# Reading the interface of a prolyl 4-hydroxylase minibinder

The target is a prolyl 4-hydroxylase alpha subunit domain-containing protein from Actinomycetes; the sequence may cover just one domain.

Target sequence: MSTPLVSFDHTTAEDAPFRWYHVHDTFAPAEARALRETFPRDGFRMVTRTGTDKSYAMYHRQLHPVDDAEAGAAGLAGPWRRLVAEVTGPAYRTAVAGLTGLPVGDAPVEVNVWRYGGSCWLDPHVDKPEKLVTHVLYFNEAWPTGRGGDLLLLGSSSGADVVRRVAPVANTGVLLVRGEESWHAVERVREEAGGLERLSAQVVFRRG

Its binding site combines a surface of strands with neighboring loops. A 71-residue minibinder meets it with helix 2, helix 3 and the loop between them.

Starting binder: SEEEEKEARVQEYKKQIKDLRQELGYPSQDKVVDLYREHVKKEGDKNDRDVDELEFFKRISEFLEERKKQQ

All structures and outcomes here are computed, and none is confirmed by experiment. Each candidate adds one binder mutation to the working design, the best variant so far, and is compared with it.

## Around the start of helix 3

Problem: Binder loop residue D52 only grazes target T48. Is predicted binding preserved, improved, or reduced following D52Y?

Solution: Reduced. No reliable pose emerges, and the aspartate's faint contact does not explain the loss.

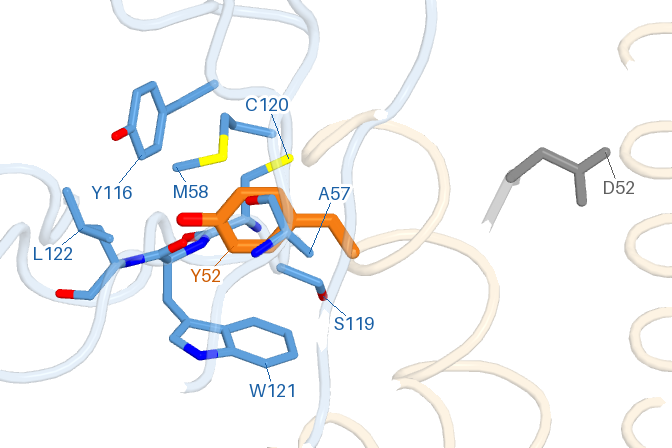
D52Y is overlaid on the working design's pose, with the old side chain gray, the new one orange, and target residues including A57, M58 and W121 blue. Only one of the repeated predictions is pictured each time, with dashes for its possible hydrogen bonds; the text follows the consensus of the predictions, so the two can differ.

Problem: Binder E53, in helix 3, rests against target M46 and Y59 and hydrogen-bonds to the latter. In what direction, if any, would E53K move predicted binding?

Solution: Downward. The candidate cannot be placed with confidence. Lysine reverses the charge and cannot accept a hydrogen bond from the tyrosine, which may explain the drop.

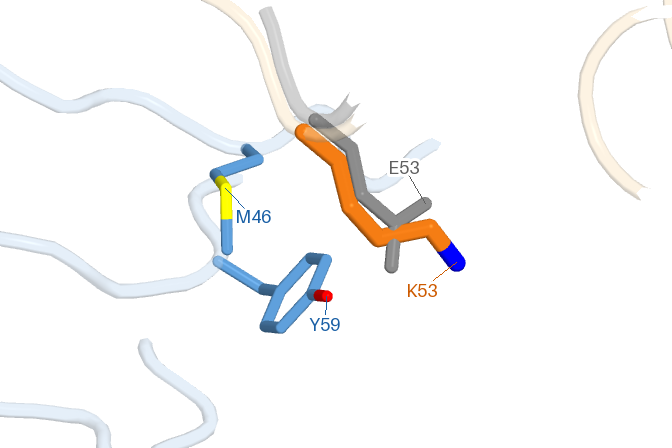
E53K is overlaid on the working design's pose beside target M46 and Y59.

## Along helix 2

Problem: Binder Q29 hydrogen-bonds to target S119 and E191 and lies against E191. Does Q29F leave predicted affinity intact?

Solution: Yes, it is about the same, so the working design stands. Phenylalanine leans on both residues, perhaps offsetting the lost bonds. Binder D30 gains a hydrogen bond to target S119 and loses its salt bridge to R190.

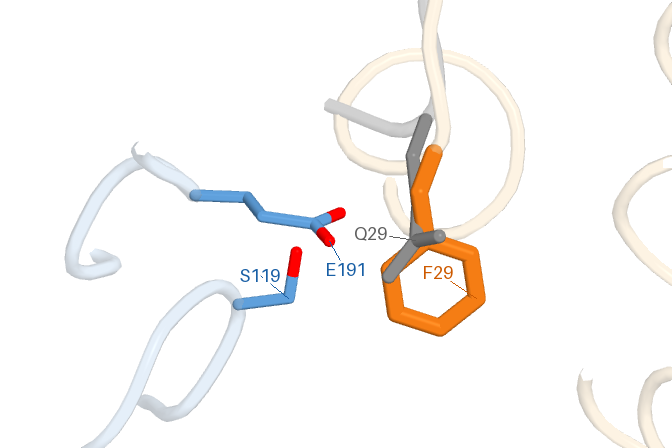
Q29F is shown with target S119 and E191.

Problem: Binder V40 touches target T50. Is V40I a predicted upgrade over the working design?

Solution: No, it is a sideways move and is not kept. Isoleucine makes the same contact while binder Y36 loses its own with that threonine, so the extra bulk seems to add little.

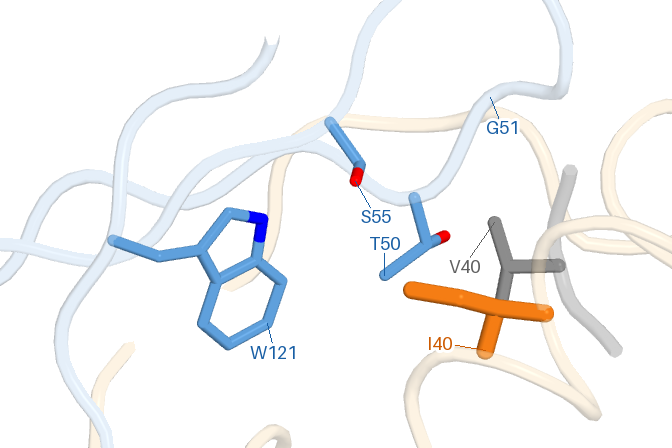
V40I is shown with target T50, G51, S55 and W121.

## The target's strand face and adjoining loops

Problem: Binder F56, in helix 3, nestles among target M46, T48, A57 and W121. Is predicted binding preserved, improved, or reduced following F56Y?

Solution: Improved, and F56Y joins the working design. The ring keeps all those partners except A57. Its hydroxyl may suit this partly polar surface, although it forms no evident hydrogen bond.

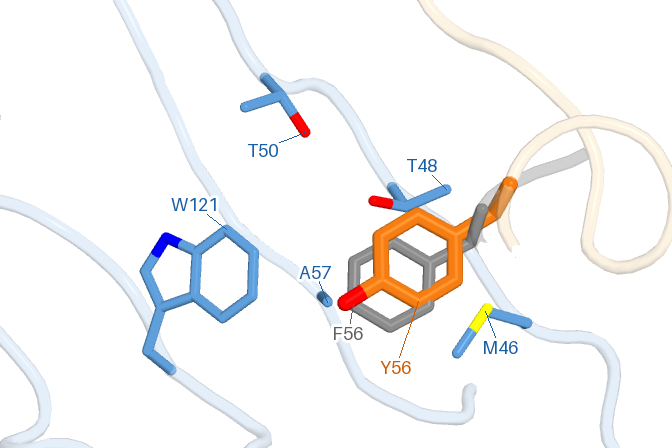
F56Y is shown with target M46, T48, A57 and W121.

Problem: Binder D30, in helix 2, lies against target R188, R190 and the like-charged E191. It forms a salt bridge with R188 and hydrogen bonds with target S119 and the E191 backbone. Which way, if any, would D30Q move predicted binding?

Solution: Sharply downward, with no dependable pose. Glutamine is longer and neutral, and probably cannot reproduce this compact polar network.

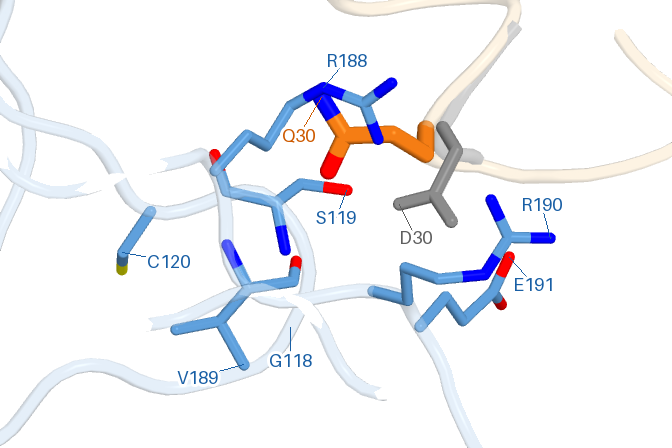
D30Q is overlaid on the working design's pose near target S119, R188, R190 and E191.

Problem: Binder Y56 presses against target M46, T48 and W121. Does Y56S leave predicted affinity intact?

Solution: No, it drops steeply, and the binder's placement is uncertain. Serine retains a hydroxyl but lacks the ring, suggesting that aromatic bulk matters here.

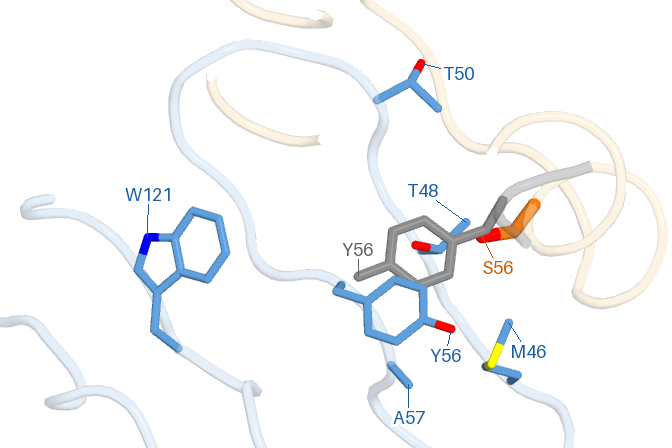
Y56S is shown with target M46, T48, A57 and W121.

Problem: Binder D30 still links target S119, R188 and the E191 backbone. Is D30S a predicted upgrade?

Solution: No, it is a large downgrade, without a trustworthy pose. Serine can hydrogen-bond, but probably lacks the reach and charge to replace a carboxylate.

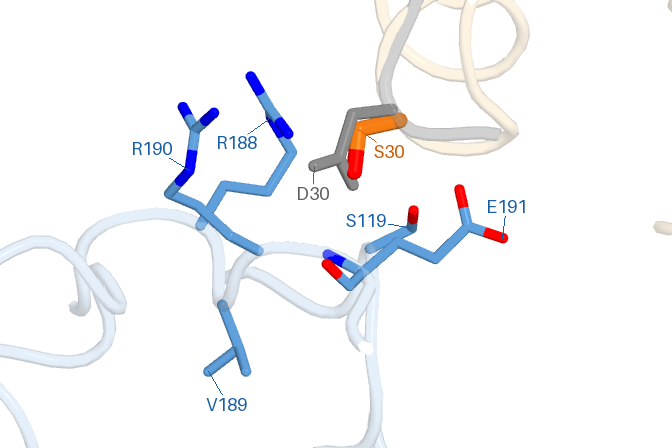
D30S is overlaid on the working design's pose near target S119, R188, R190 and E191.

## The binder's connecting loop

Problem: Binder D50 hydrogen-bonds to the target's own Y56. Is predicted binding preserved, improved, or reduced following D50E?

Solution: Improved, so the working design becomes D50E+F56Y. Glutamate keeps the bond and also touches target V47. Its extra methylene likely supplies useful reach without changing the charge.

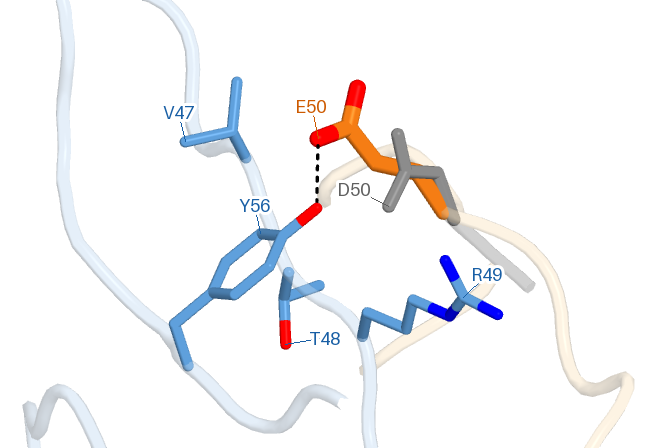
D50E is shown with target V47, T48, R49 and Y56.

Problem: Binder D48 brushes target R49 and G51. In what direction, if any, would D48H move predicted binding?

Solution: Downward. Histidine only skims target R49, T50 and G51. Such light contacts explain little, though losing a negative charge near the arginine may matter.

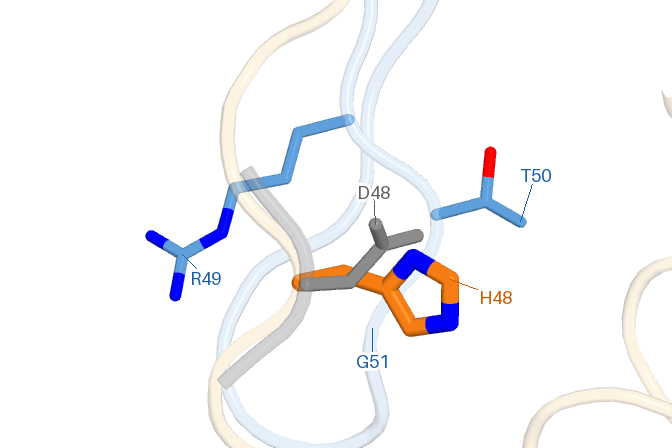
D48H is shown with target R49, T50 and G51.

Problem: Binder D45 makes marginal contact with target T52. Does D45T leave predicted affinity intact?

Solution: Yes, essentially, and the mutation is not retained. Threonine has no lasting target contact, suggesting a peripheral position.

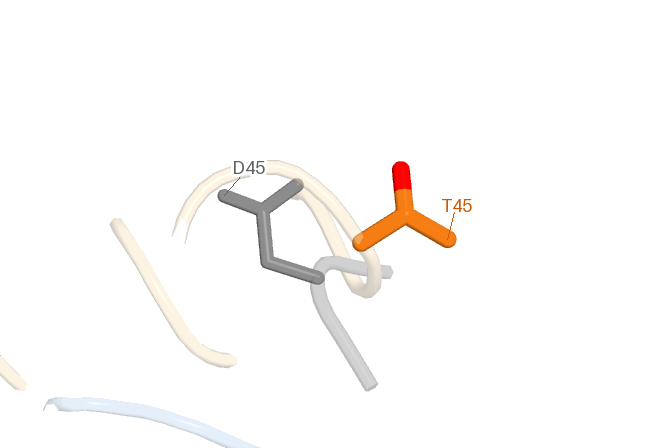
D45T is shown with no target residue close enough to draw.

## Helices 1 and 2

Problem: Binder D30 holds its polar contacts with target S119, R188 and E191. Is D30H a predicted upgrade?

Solution: No, it is a major downgrade. Histidine lies against target R188 and R190, with a backbone hydrogen bond to R188, but the salt bridge and the bonds to S119 and E191 disappear. Added packing elsewhere apparently cannot compensate.

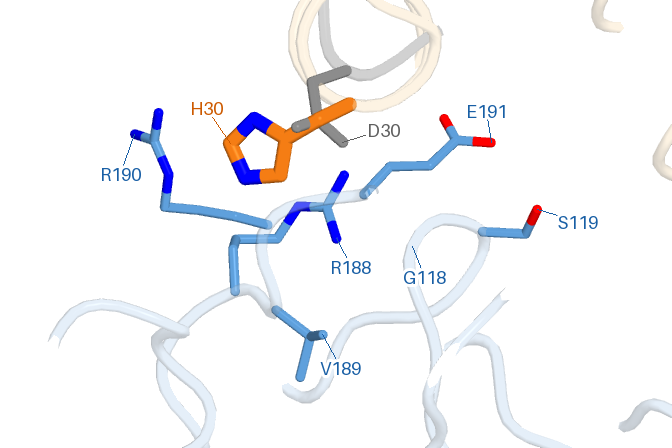
D30H is shown with target S119, R188, R190 and E191.

Problem: Binder A8, in helix 1, has no consistent contact with the target. Is predicted binding preserved, improved, or reduced following A8K?

Solution: Preserved, probably because lysine also stays clear of the interface. The working design keeps alanine.

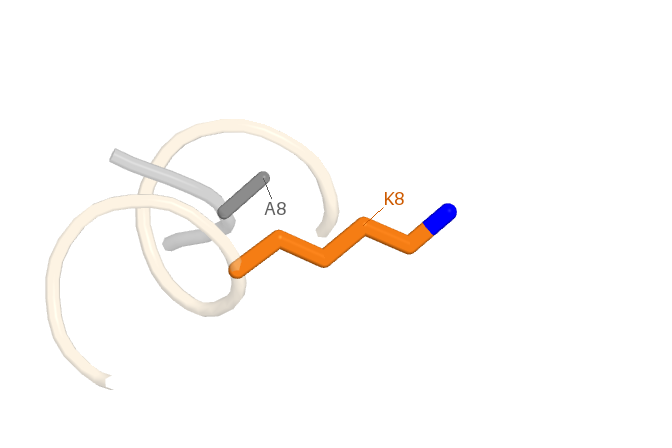
A8K is shown with no target residue within drawing range.

Problem: In the working design, binder Q29 touches target E191 and makes a backbone hydrogen bond to it. Which way, if any, would Q29F move predicted binding in this background?

Solution: Strongly upward, and Q29F is carried forward. Phenylalanine keeps the backbone bond and settles against target S119, while binder D30 trades its salt bridge with target R188 for a backbone hydrogen bond. The same mutation is neutral without D50E+F56Y, so the ring's benefit seems to depend on context; the contacts do not clearly show why.

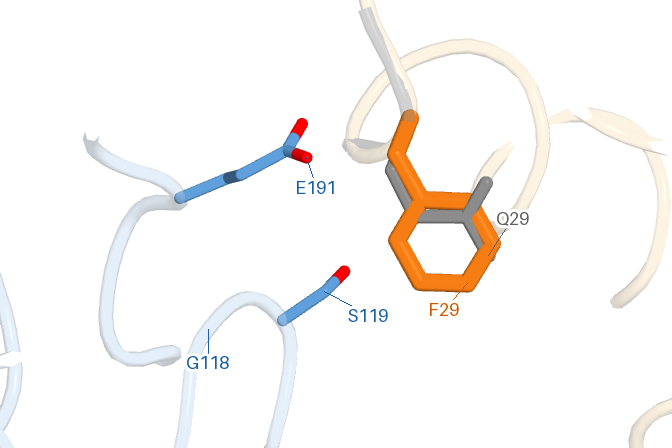
Q29F is shown with target G118, S119 and E191.

Problem: Binder F29 rests on target S119 and has a backbone bond to E191. Does F29T leave predicted affinity intact?

Solution: No, it drops. Threonine adds a hydrogen bond and packing with target E191, and binder D30 regains its salt bridge, but the packing against target S119 is lost. A broad ring may be worth more here than extra polar contacts.

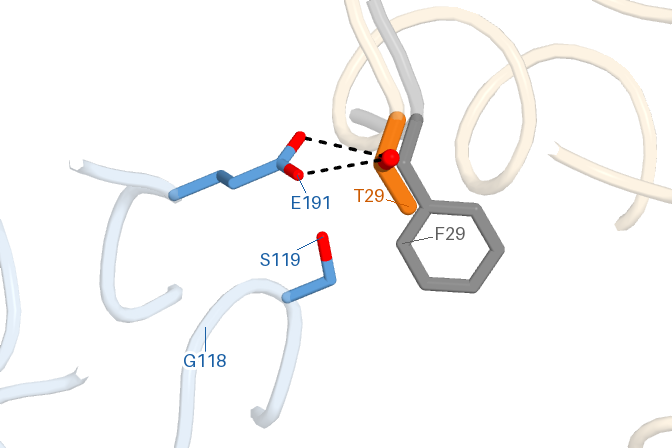
F29T is shown with target G118, S119 and E191.

## Contacts with the target's backbone

Problem: Binder loop residue V51 hydrogen-bonds to target T48, backbone to backbone. Is V51L a predicted upgrade?

Solution: No, it is a sideways move, and valine stays. Leucine retains the bond, presumably because that interaction does not use the side chain.

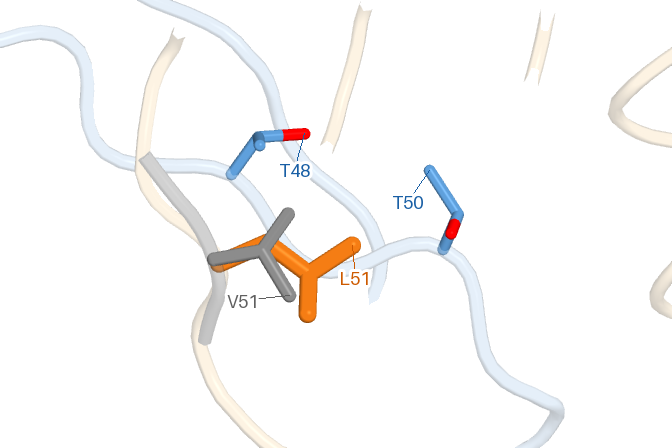
V51L is shown with target T48 and T50.

Problem: Binder D30 now has no salt bridge, but hydrogen-bonds to target S119, R188 and the E191 backbone and touches R190. Is predicted binding preserved, improved, or reduced following D30F?

Solution: Greatly reduced, and no convincing pose remains. A bulky, nonpolar ring probably fits poorly where aspartate accepts hydrogen bonds.

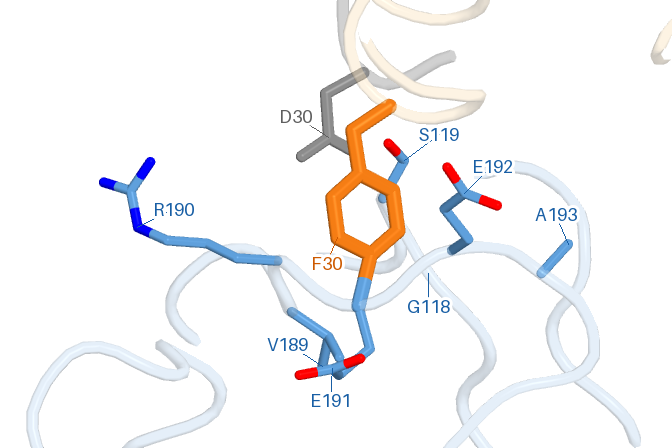
D30F is shown with target S119, R190 and E191.

## The whole interface

The best design is Q29F+D50E+F56Y, predicted to bind far better than the start, with a confidently modelled interface.

Final binder: SEEEEKEARVQEYKKQIKDLRQELGYPSFDKVVDLYREHVKKEGDKNDREVDELEYFKRISEFLEERKKQQ

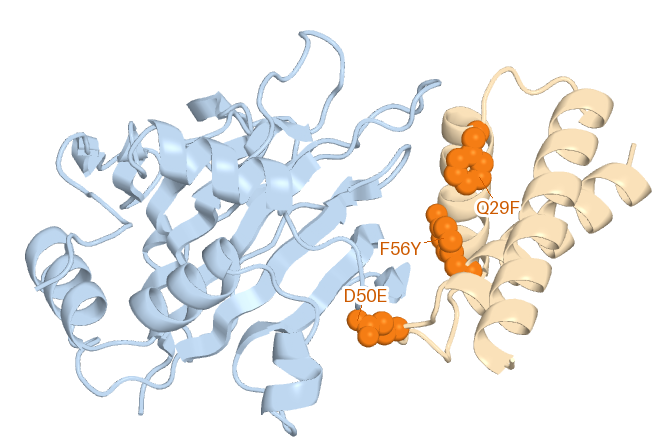
The final complex shows the target in pale blue and the binder in pale orange, with side chains that differ from the start as orange spheres.

Against the target's loops, the predictions favor aspartate at binder position 30, perhaps more for its compact hydrogen-bonding geometry than for any single salt bridge. Phenylalanine is favored at 29 once D50E+F56Y is present. Binder D34 and R37 form salt bridges with target R188 and D123 respectively, though no candidate tests them.

Against the strands, the predictions favor an aromatic ring at binder position 56, preferably tyrosine, over target M46 and T48. They also favor acidic binder residues nearby: D48 by target R49, E50 by target R45, V47 and Y56, and E53 by target Y59. Binder position 51 supplies a backbone bond with either valine or leucine.

The largest predicted losses come from replacing binder D30 or shrinking binder Y56 to serine. D52Y, E53K, D48H and F29T are also best avoided, while the mutations tried at binder positions 8, 40 and 45 make little predicted difference.